# Side-chain substitutions in a minibinder against a DUF86 protein

The target was a DUF86 domain-containing protein from Bacillota.

Target sequence: MELAWIIEHGLQLSIQVVLDIGTHILAEEGIIVDEYSNIFGELAELGVLPEKFARDISGMSGFRNILVHEYGKVDMEKVADIMNHHLNDFRQYARYIVKYLGWSF

Starting binder sequence: KKKKKKKIKKKILKLLKKLLRLMAAILKKVANYNMGKISESGGSSIEDIIELFEKLDQKLEAMEAEEKVEEKLEEAQ

Predicted structure:
Amino acid sequence: MELAWIIEHGLQLSIQVVLDIGTHILAEEGIIVDEYSNIFGELAELGVLPEKFARDISGMSGFRNILVHEYGKVDMEKVADIMNHHLNDFRQYARYIVKYLGWSF
Amino acid sequence: KKKKKKKIKKKILKLLKKLLRLMAAILKKVANYNMGKISESGGSSIEDIIELFEKLDQKLEAMEAEEKVEEKLEEAQ
């Protein structure tokens, strides 16, 4: 069993949790999105996320396709790219959600 | 309205905790696996980010514990 499959699966789960958080916030505000890619833009319209940040992470819903090569192989170069360039996006997303909830760190 | 926001907060808090714990676990595995693939900044940057996720998780744990105590006090009244 390759460590790469564990990391890839963990990233997919993390992306799904990010999307789930956004979907729940939007649903409670009466907003239903047709596509996951619209979640971040709608969060920006509500003021949950800054507009620039929402645009910067708008591709997160598509990371699952990027992580898995055709025929189901994990693309380790893409995994490393996400870890090098998008890791802080998860942290910043969490901080904005905490701020939306009325808590500060 | 206030009750609705408390319910949303609890659900989102649980999801946030799941996210932070998943990310910390992934980063620990990556740090042990291949530092070269994560880049020159990845090693020390990864450790700093792991610490930040763990601090956020600890803060959320404290907030959840305080919320549970507050709920118990409200039920007692």
């Amino acid at each position: 069993m390759e460590l790469a499959w564990i990391i890839e699966h963990g990233l997919q789960l993390s992306i799904q949790v990010v999307l789930d958080i956004g979907t729940h916030i939007l649903a409670e505000e009466g907003i239903i999105v047709d596509e996951y890619s619209n979640i971040f833009g709608e969060l920006a319209e509500l003021g949950v996320l800054p507009e620039k940040f929402a645009r910067d992470i708008s591709g997160m819903s598509g990371f699952r396709n990027i992580l898995v090569h055709e025929y189901g192989k994990v693309d380790m170069e893409k995994v490393a790219d996400i870890m090098n360039h998008h890791l802080n996006d998860f942290r910043q997303y969490a901080r904005y959600i905490v701020k939306y909830l009325g808590w500060s760190f | 309205k206030k009750k609705k926001k408390k319910k949303i907060k609890k659900k989102i808090l649980k999801l946030l905790k799941k996210l932070l714990r998943l990310m910390a676990a992934i980063l620990k595995k990556v740090a042990n696996y291949n530092m070269g693939k994560i880049s020159e900044s990845g090693g020390s940057s990864i450790e700093d980010i792991i610490e930040l996720f763990e601090k956020l998780d600890q803060k959320l744990e404290a907030m959840e514990a305080e919320e549970k105590v507050e709920e118990k006090l409200e039920e007692a009244q």

Nothing was measured experimentally; all structures and binding outcomes were computed predictions.

## The middle of the first helix

In round 1, L16Y made predicted binding far weaker than for the starting design, which remained the baseline. L16, in the binder's first helix, had nestled among the target's I21, A94 and I97. Tyrosine was probably too bulky and polar for this hydrophobic patch, although the variant could not be placed reliably.

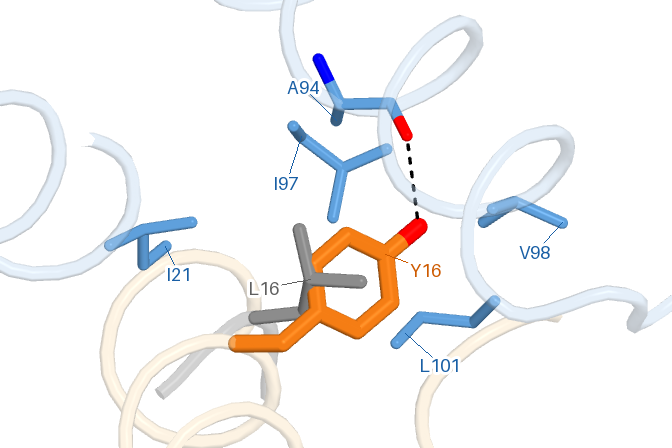
L16Y near target I21, A94 and I97, with the old side chain gray, the new one orange and target residues blue. The close-ups each come from a single predicted structure, whose polar contacts are dashed; the discussion ignores those that don't recur across predictions.

Round 2, K18Q+L19V+L22P+I38V, scored far below the baseline. Binder K18, L19 and L22 had covered target L13, S14, V17 and V18, while the binder's loop residue I38 had met target A80 and M83. No dependable complex emerged. Proline disrupts a helix's backbone hydrogen bonds, making L22P a plausible but unproven cause.

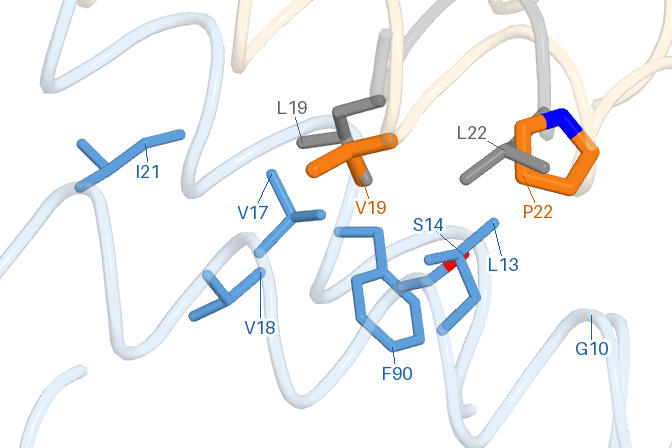
L19V and L22P beside target L13, S14, V17 and V18.

K11Y+L22I left predicted binding about the same in round 3 and was not kept. Binder Y11 lost the lysine's contact with target H24, while I22 retained target L13 and reached G10. The effects may have been small or may have cancelled.

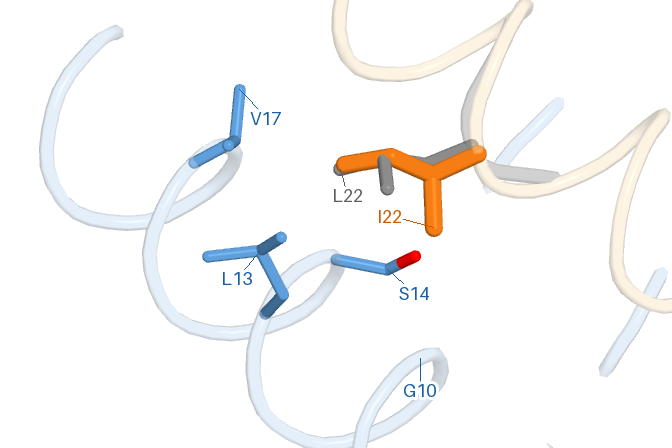
L22I with target G10, L13, S14 and V17.

With L15F+L19V in round 4, the design was far less likely to bind, by the model. Binder L15 had rested against target V17, D20 and I21, and L19 against target S14 and V18. The variant's placement was uncertain. L19V had now appeared in two large losses, suggesting that valine was too short, but it was never tested alone.

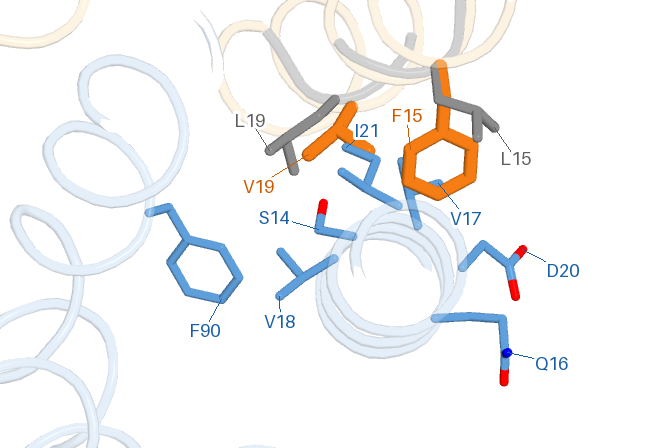
L15F+L19V laid onto the earlier design's pose, near target S14, V17, V18, D20 and I21.

## The two helices and the target surface around L87

Round 5, I8L+L13F+I26V+L56Y, scored about level with the baseline and was set aside. Binder L8 added target H24, and Y56, in the second helix, added target R95. Binder F13 still met target W103, and V26 kept target G10, L11 and M83. Extra contacts did not guarantee a predicted gain.

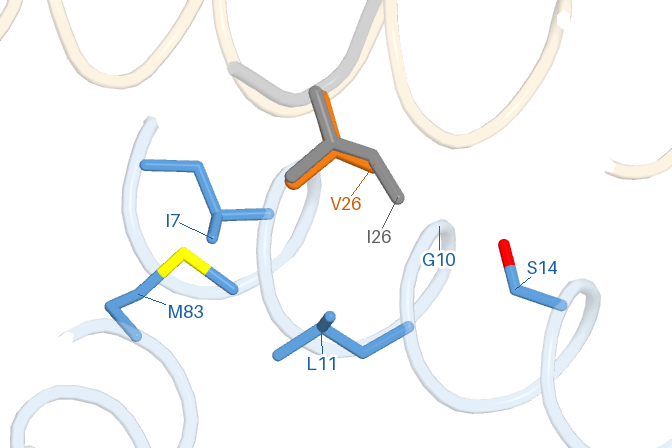
I26V among target G10, L11 and M83.

In round 6, L13V+S45L strengthened predicted binding and became the baseline. In the binder's second helix, S45 had lacked a stable partner, whereas L45 lay against target L87 and R91. Nearby, binder D48 gained a salt bridge to R91, while V13 simply kept target W103. Leucine plausibly suited L87 and the hydrocarbon stretch of the arginine, although the substitutions were not separated.

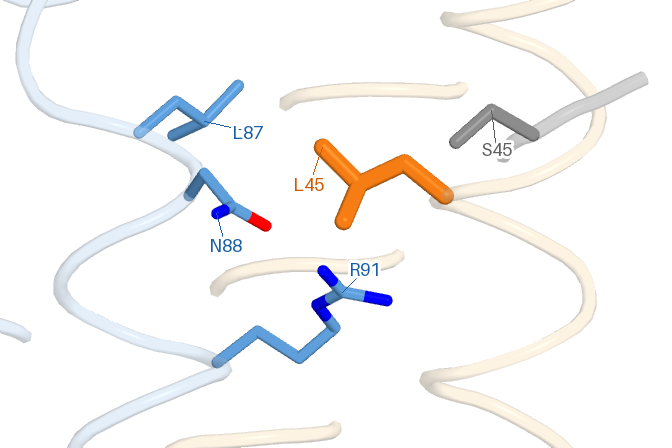
S45L near target L87, N88 and R91, with the old binder laid onto the new pose.

M23I, in round 7, scored above the baseline and was carried forward. Both side chains reached from the first helix to target L87 and F90, so the contacts did not explain the gain. Isoleucine has fewer rotatable bonds than methionine and may have sacrificed less freedom against this nonpolar surface.

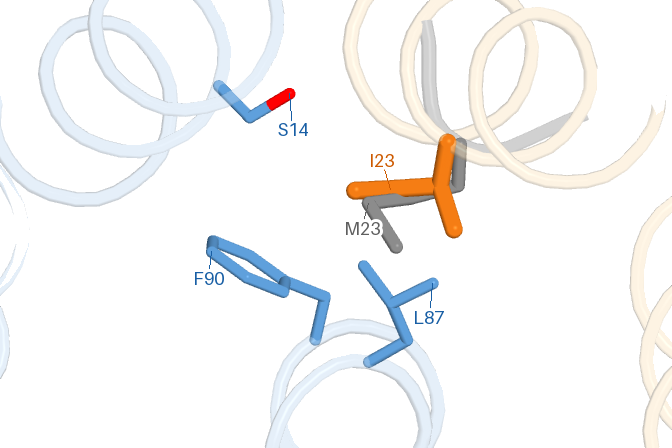
M23I beside target S14, L87 and F90.

## The flanks of the first helix

Round 8 introduced I8F+V30I+M35G+L73I, and the design was more likely to bind, by the model. All four entered the baseline. Binder I8 had touched only target E28, but F8 also spread across H24, I25 and Y100. Binder I30 added target A80 to I7 and M83. Binder positions 35 and 73 had no lasting target contact before or after. Broader coverage by F8 and I30 was the likeliest explanation, though neither was isolated.

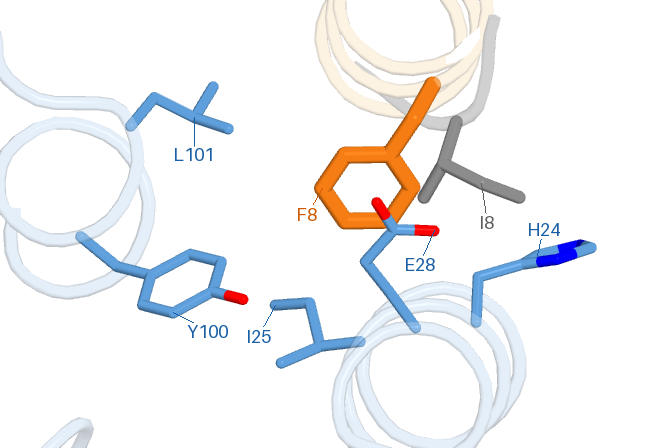
I8F among target H24, I25, E28 and Y100.

Predicted binding hardly changed with N34R in round 9, so the baseline stood. At the end of the binder's first helix, N34 had only grazed target E77, whereas arginine formed a salt bridge with it. Competition from water may have limited the value of that pairing.

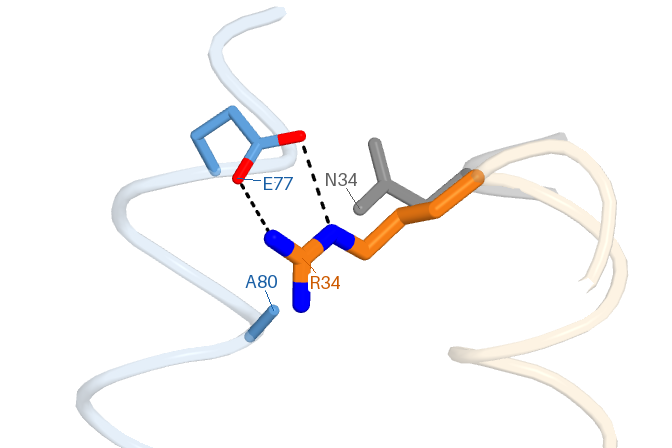
N34R near target E77 and A80.

K18R+I26V scored roughly even with the baseline in round 10 and was not adopted. Binder R18 leaned on target V17 as lysine had. The shorter V26 lost target L11 but held I7, G10 and L87, suggesting, as in round 5, that valine sufficed here.

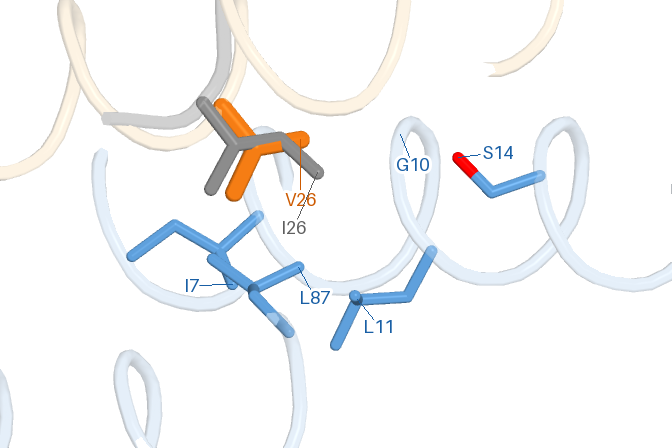
I26V with target I7, G10, L11 and L87.

## The second helix and the target's aromatic tail

In round 11, V13M+K55V weakened predicted binding and was dropped. Binder M13 still touched target W103, and V55 still touched target F105. Elsewhere, binder K9 lost its packing against target L101, and the hydrogen bond to target N84 passed from binder S39 to S41. These scattered shifts revealed no clear cause.

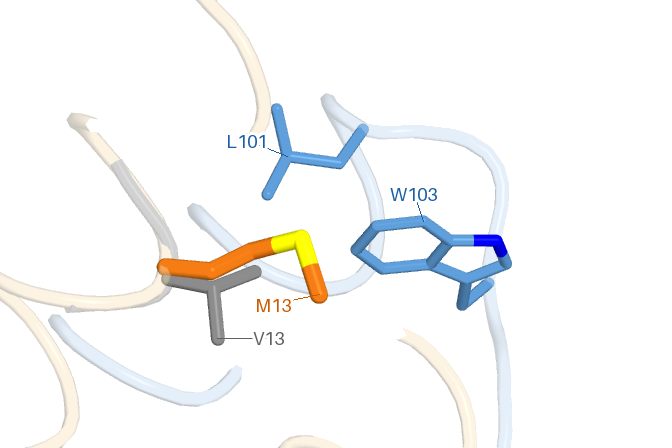
V13M beside target L101 and W103.

Round 12, V13I+K55W, was about as likely to bind as the baseline, by the model, and was not retained. Binder I13 kept target W103, while W55 extended beyond target F105 to V98 and W103. However, binder L56 lost F105, and D48 lost its salt bridge to target R91, perhaps offsetting the larger ring's coverage.

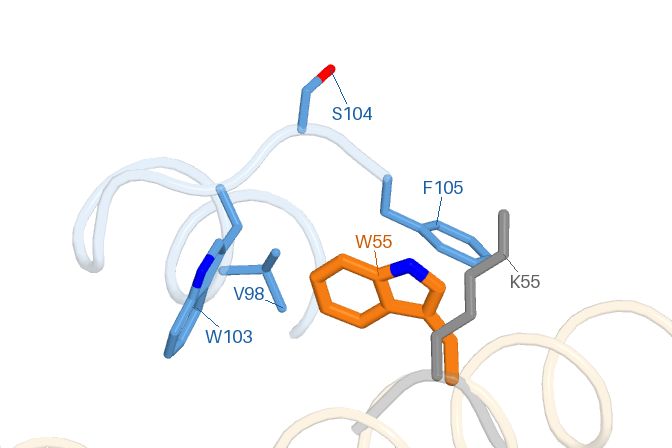
K55W with target V98, W103 and F105.

L45R+D48G scored far below the baseline in round 13 and was discarded. Binder L45 had contacted target N84, L87, N88 and R91, but arginine kept only N84. Binder G48 could not replace the aspartate's salt bridge to R91. Lost hydrophobic packing, an added positive charge near R91 and glycine's poor helix propensity could all have contributed.

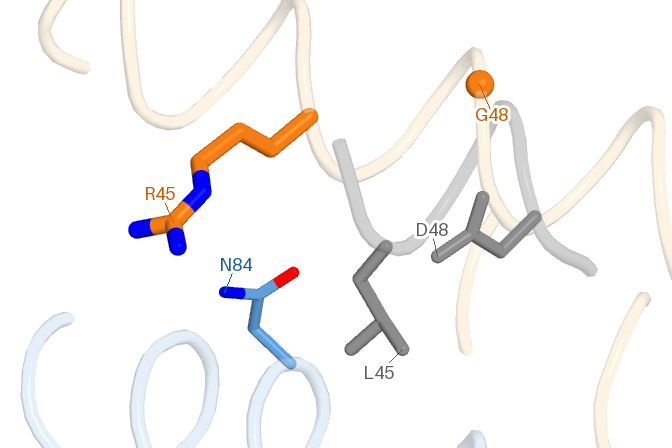
L45R+D48G near target N84, with the old binder laid onto the new pose.

## The first helix along target I6 to I21

With F8Y+K18L+L19W+L52S in round 14, predicted binding was far weaker, and the baseline stayed. Binder F8 had occupied the patch around target I25, K18 had met target V17, L19 had met target S14, V18 and F90, and L52 had touched target F105. Without a trustworthy complex, the loss could not be assigned to any one substitution.

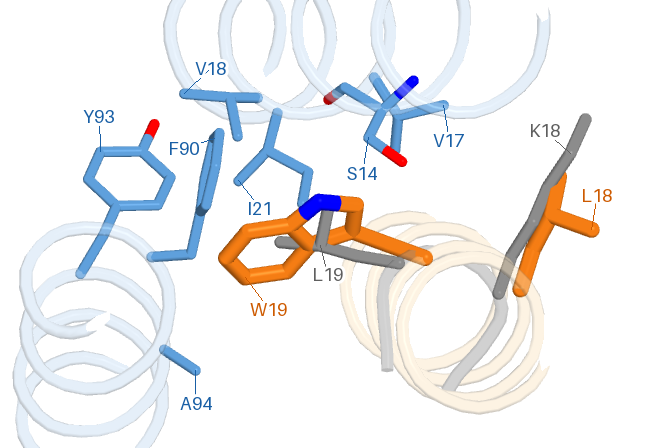
L19W and K18L near target S14, V17, V18 and F90.

Round 15 tested L19W alone, which scored below the baseline and was rejected. Tryptophan kept the leucine's partners, hydrogen-bonded to target S14 and reached V17, Y93 and A94. Yet binder I23 and I26 both lost target L87, and binder L15 lost target D20. The bulky ring probably gained its contacts at its neighbours' expense. The larger loss in round 14 suggested that the accompanying substitutions had added harm.

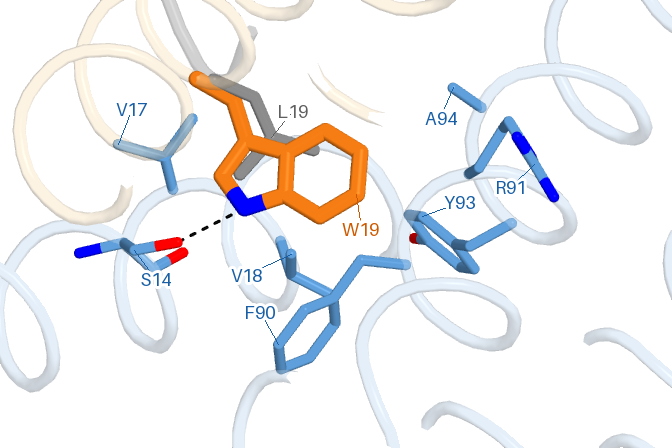
L19W among target S14, V17, V18, F90, Y93 and A94.

L15Q+L22K made little difference to predicted binding in round 16 and was not kept. Binder Q15 held target I21 but gave up V17 and D20. Binder K22 retained target L13 and, along with binder L19, picked up V17. Lysine's long hydrocarbon segment may have stood in for leucine.

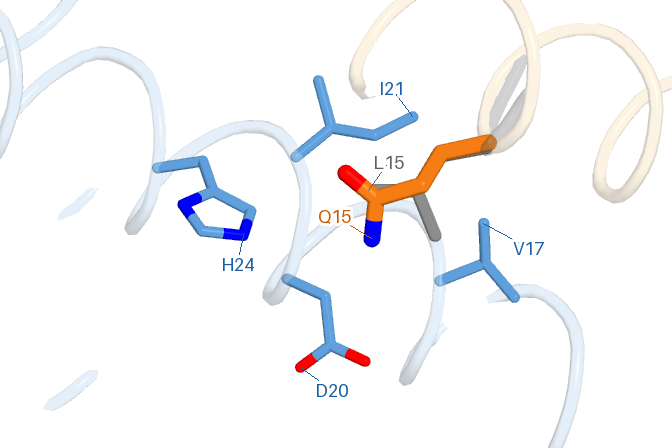
L15Q beside target V17, D20 and I21.

In round 17, K1S+K29N made the design more likely to bind, by the model, and became the baseline. The binder's terminal position 1 had no persistent target contact in either form, and N29, in the first helix, touched target I6 as lysine had. Both substitutions removed positive charge, but the contacts left the gain unexplained.

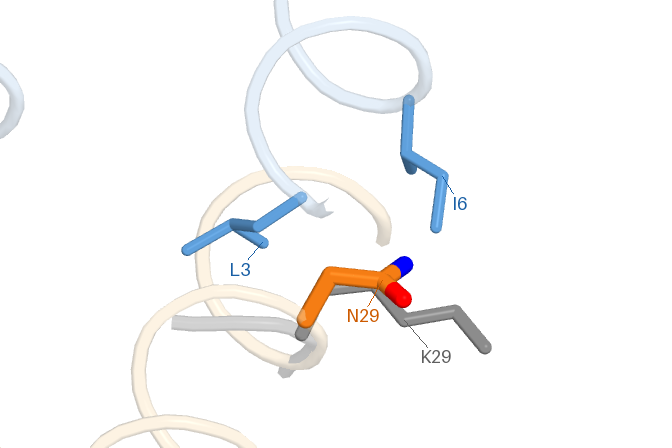
K29N near target L3 and I6.

## The whole interface

The best design came from round 17 and scored far above the start, with a confidently predicted interface. It carried K1S+I8F+L13V+M23I+K29N+V30I+M35G+S45L+L73I.

Final binder sequence: SKKKKKKFKKKIVKLLKKLLRLIAAILKNIANYNGGKISESGGSLIEDIIELFEKLDQKLEAMEAEEKVEEKIEEAQ

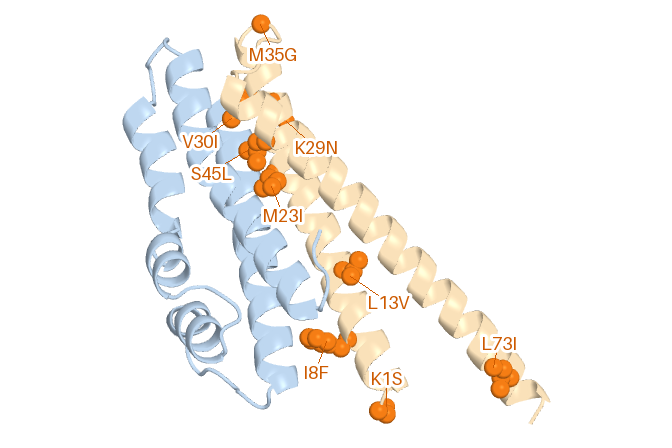
The final complex, with the target pale blue, the binder pale orange and side chains that differ from the start as orange spheres.

The predictions favored a long hydrophobic helical face with medium-sized side chains at its centre: binder L16 against target I21, A94 and I97, binder L19 against target S14, V18 and F90, and binder I23 against target L87 and F90. As parts of combined substitutions, they also favored phenylalanine at binder position 8 near target I25 and Y100, isoleucine at 30 near target I7 and M83, and leucine at 45 near target L87 and R91, with binder D48 alongside. Binder V13, L52, K55, L56 and K59 covered the target's W103 and F105, and the serine and asparagine pair at binder positions 1 and 29 was preferred to lysines.

The predictions disfavored tyrosine at binder position 16 and tryptophan at 19. Less directly, they argued against valine at 19, proline within the first helix, V13M+K55V and L45R+D48G. An added salt bridge or a larger ring did not reliably strengthen predicted binding, particularly when neighbouring side chains lost their partners.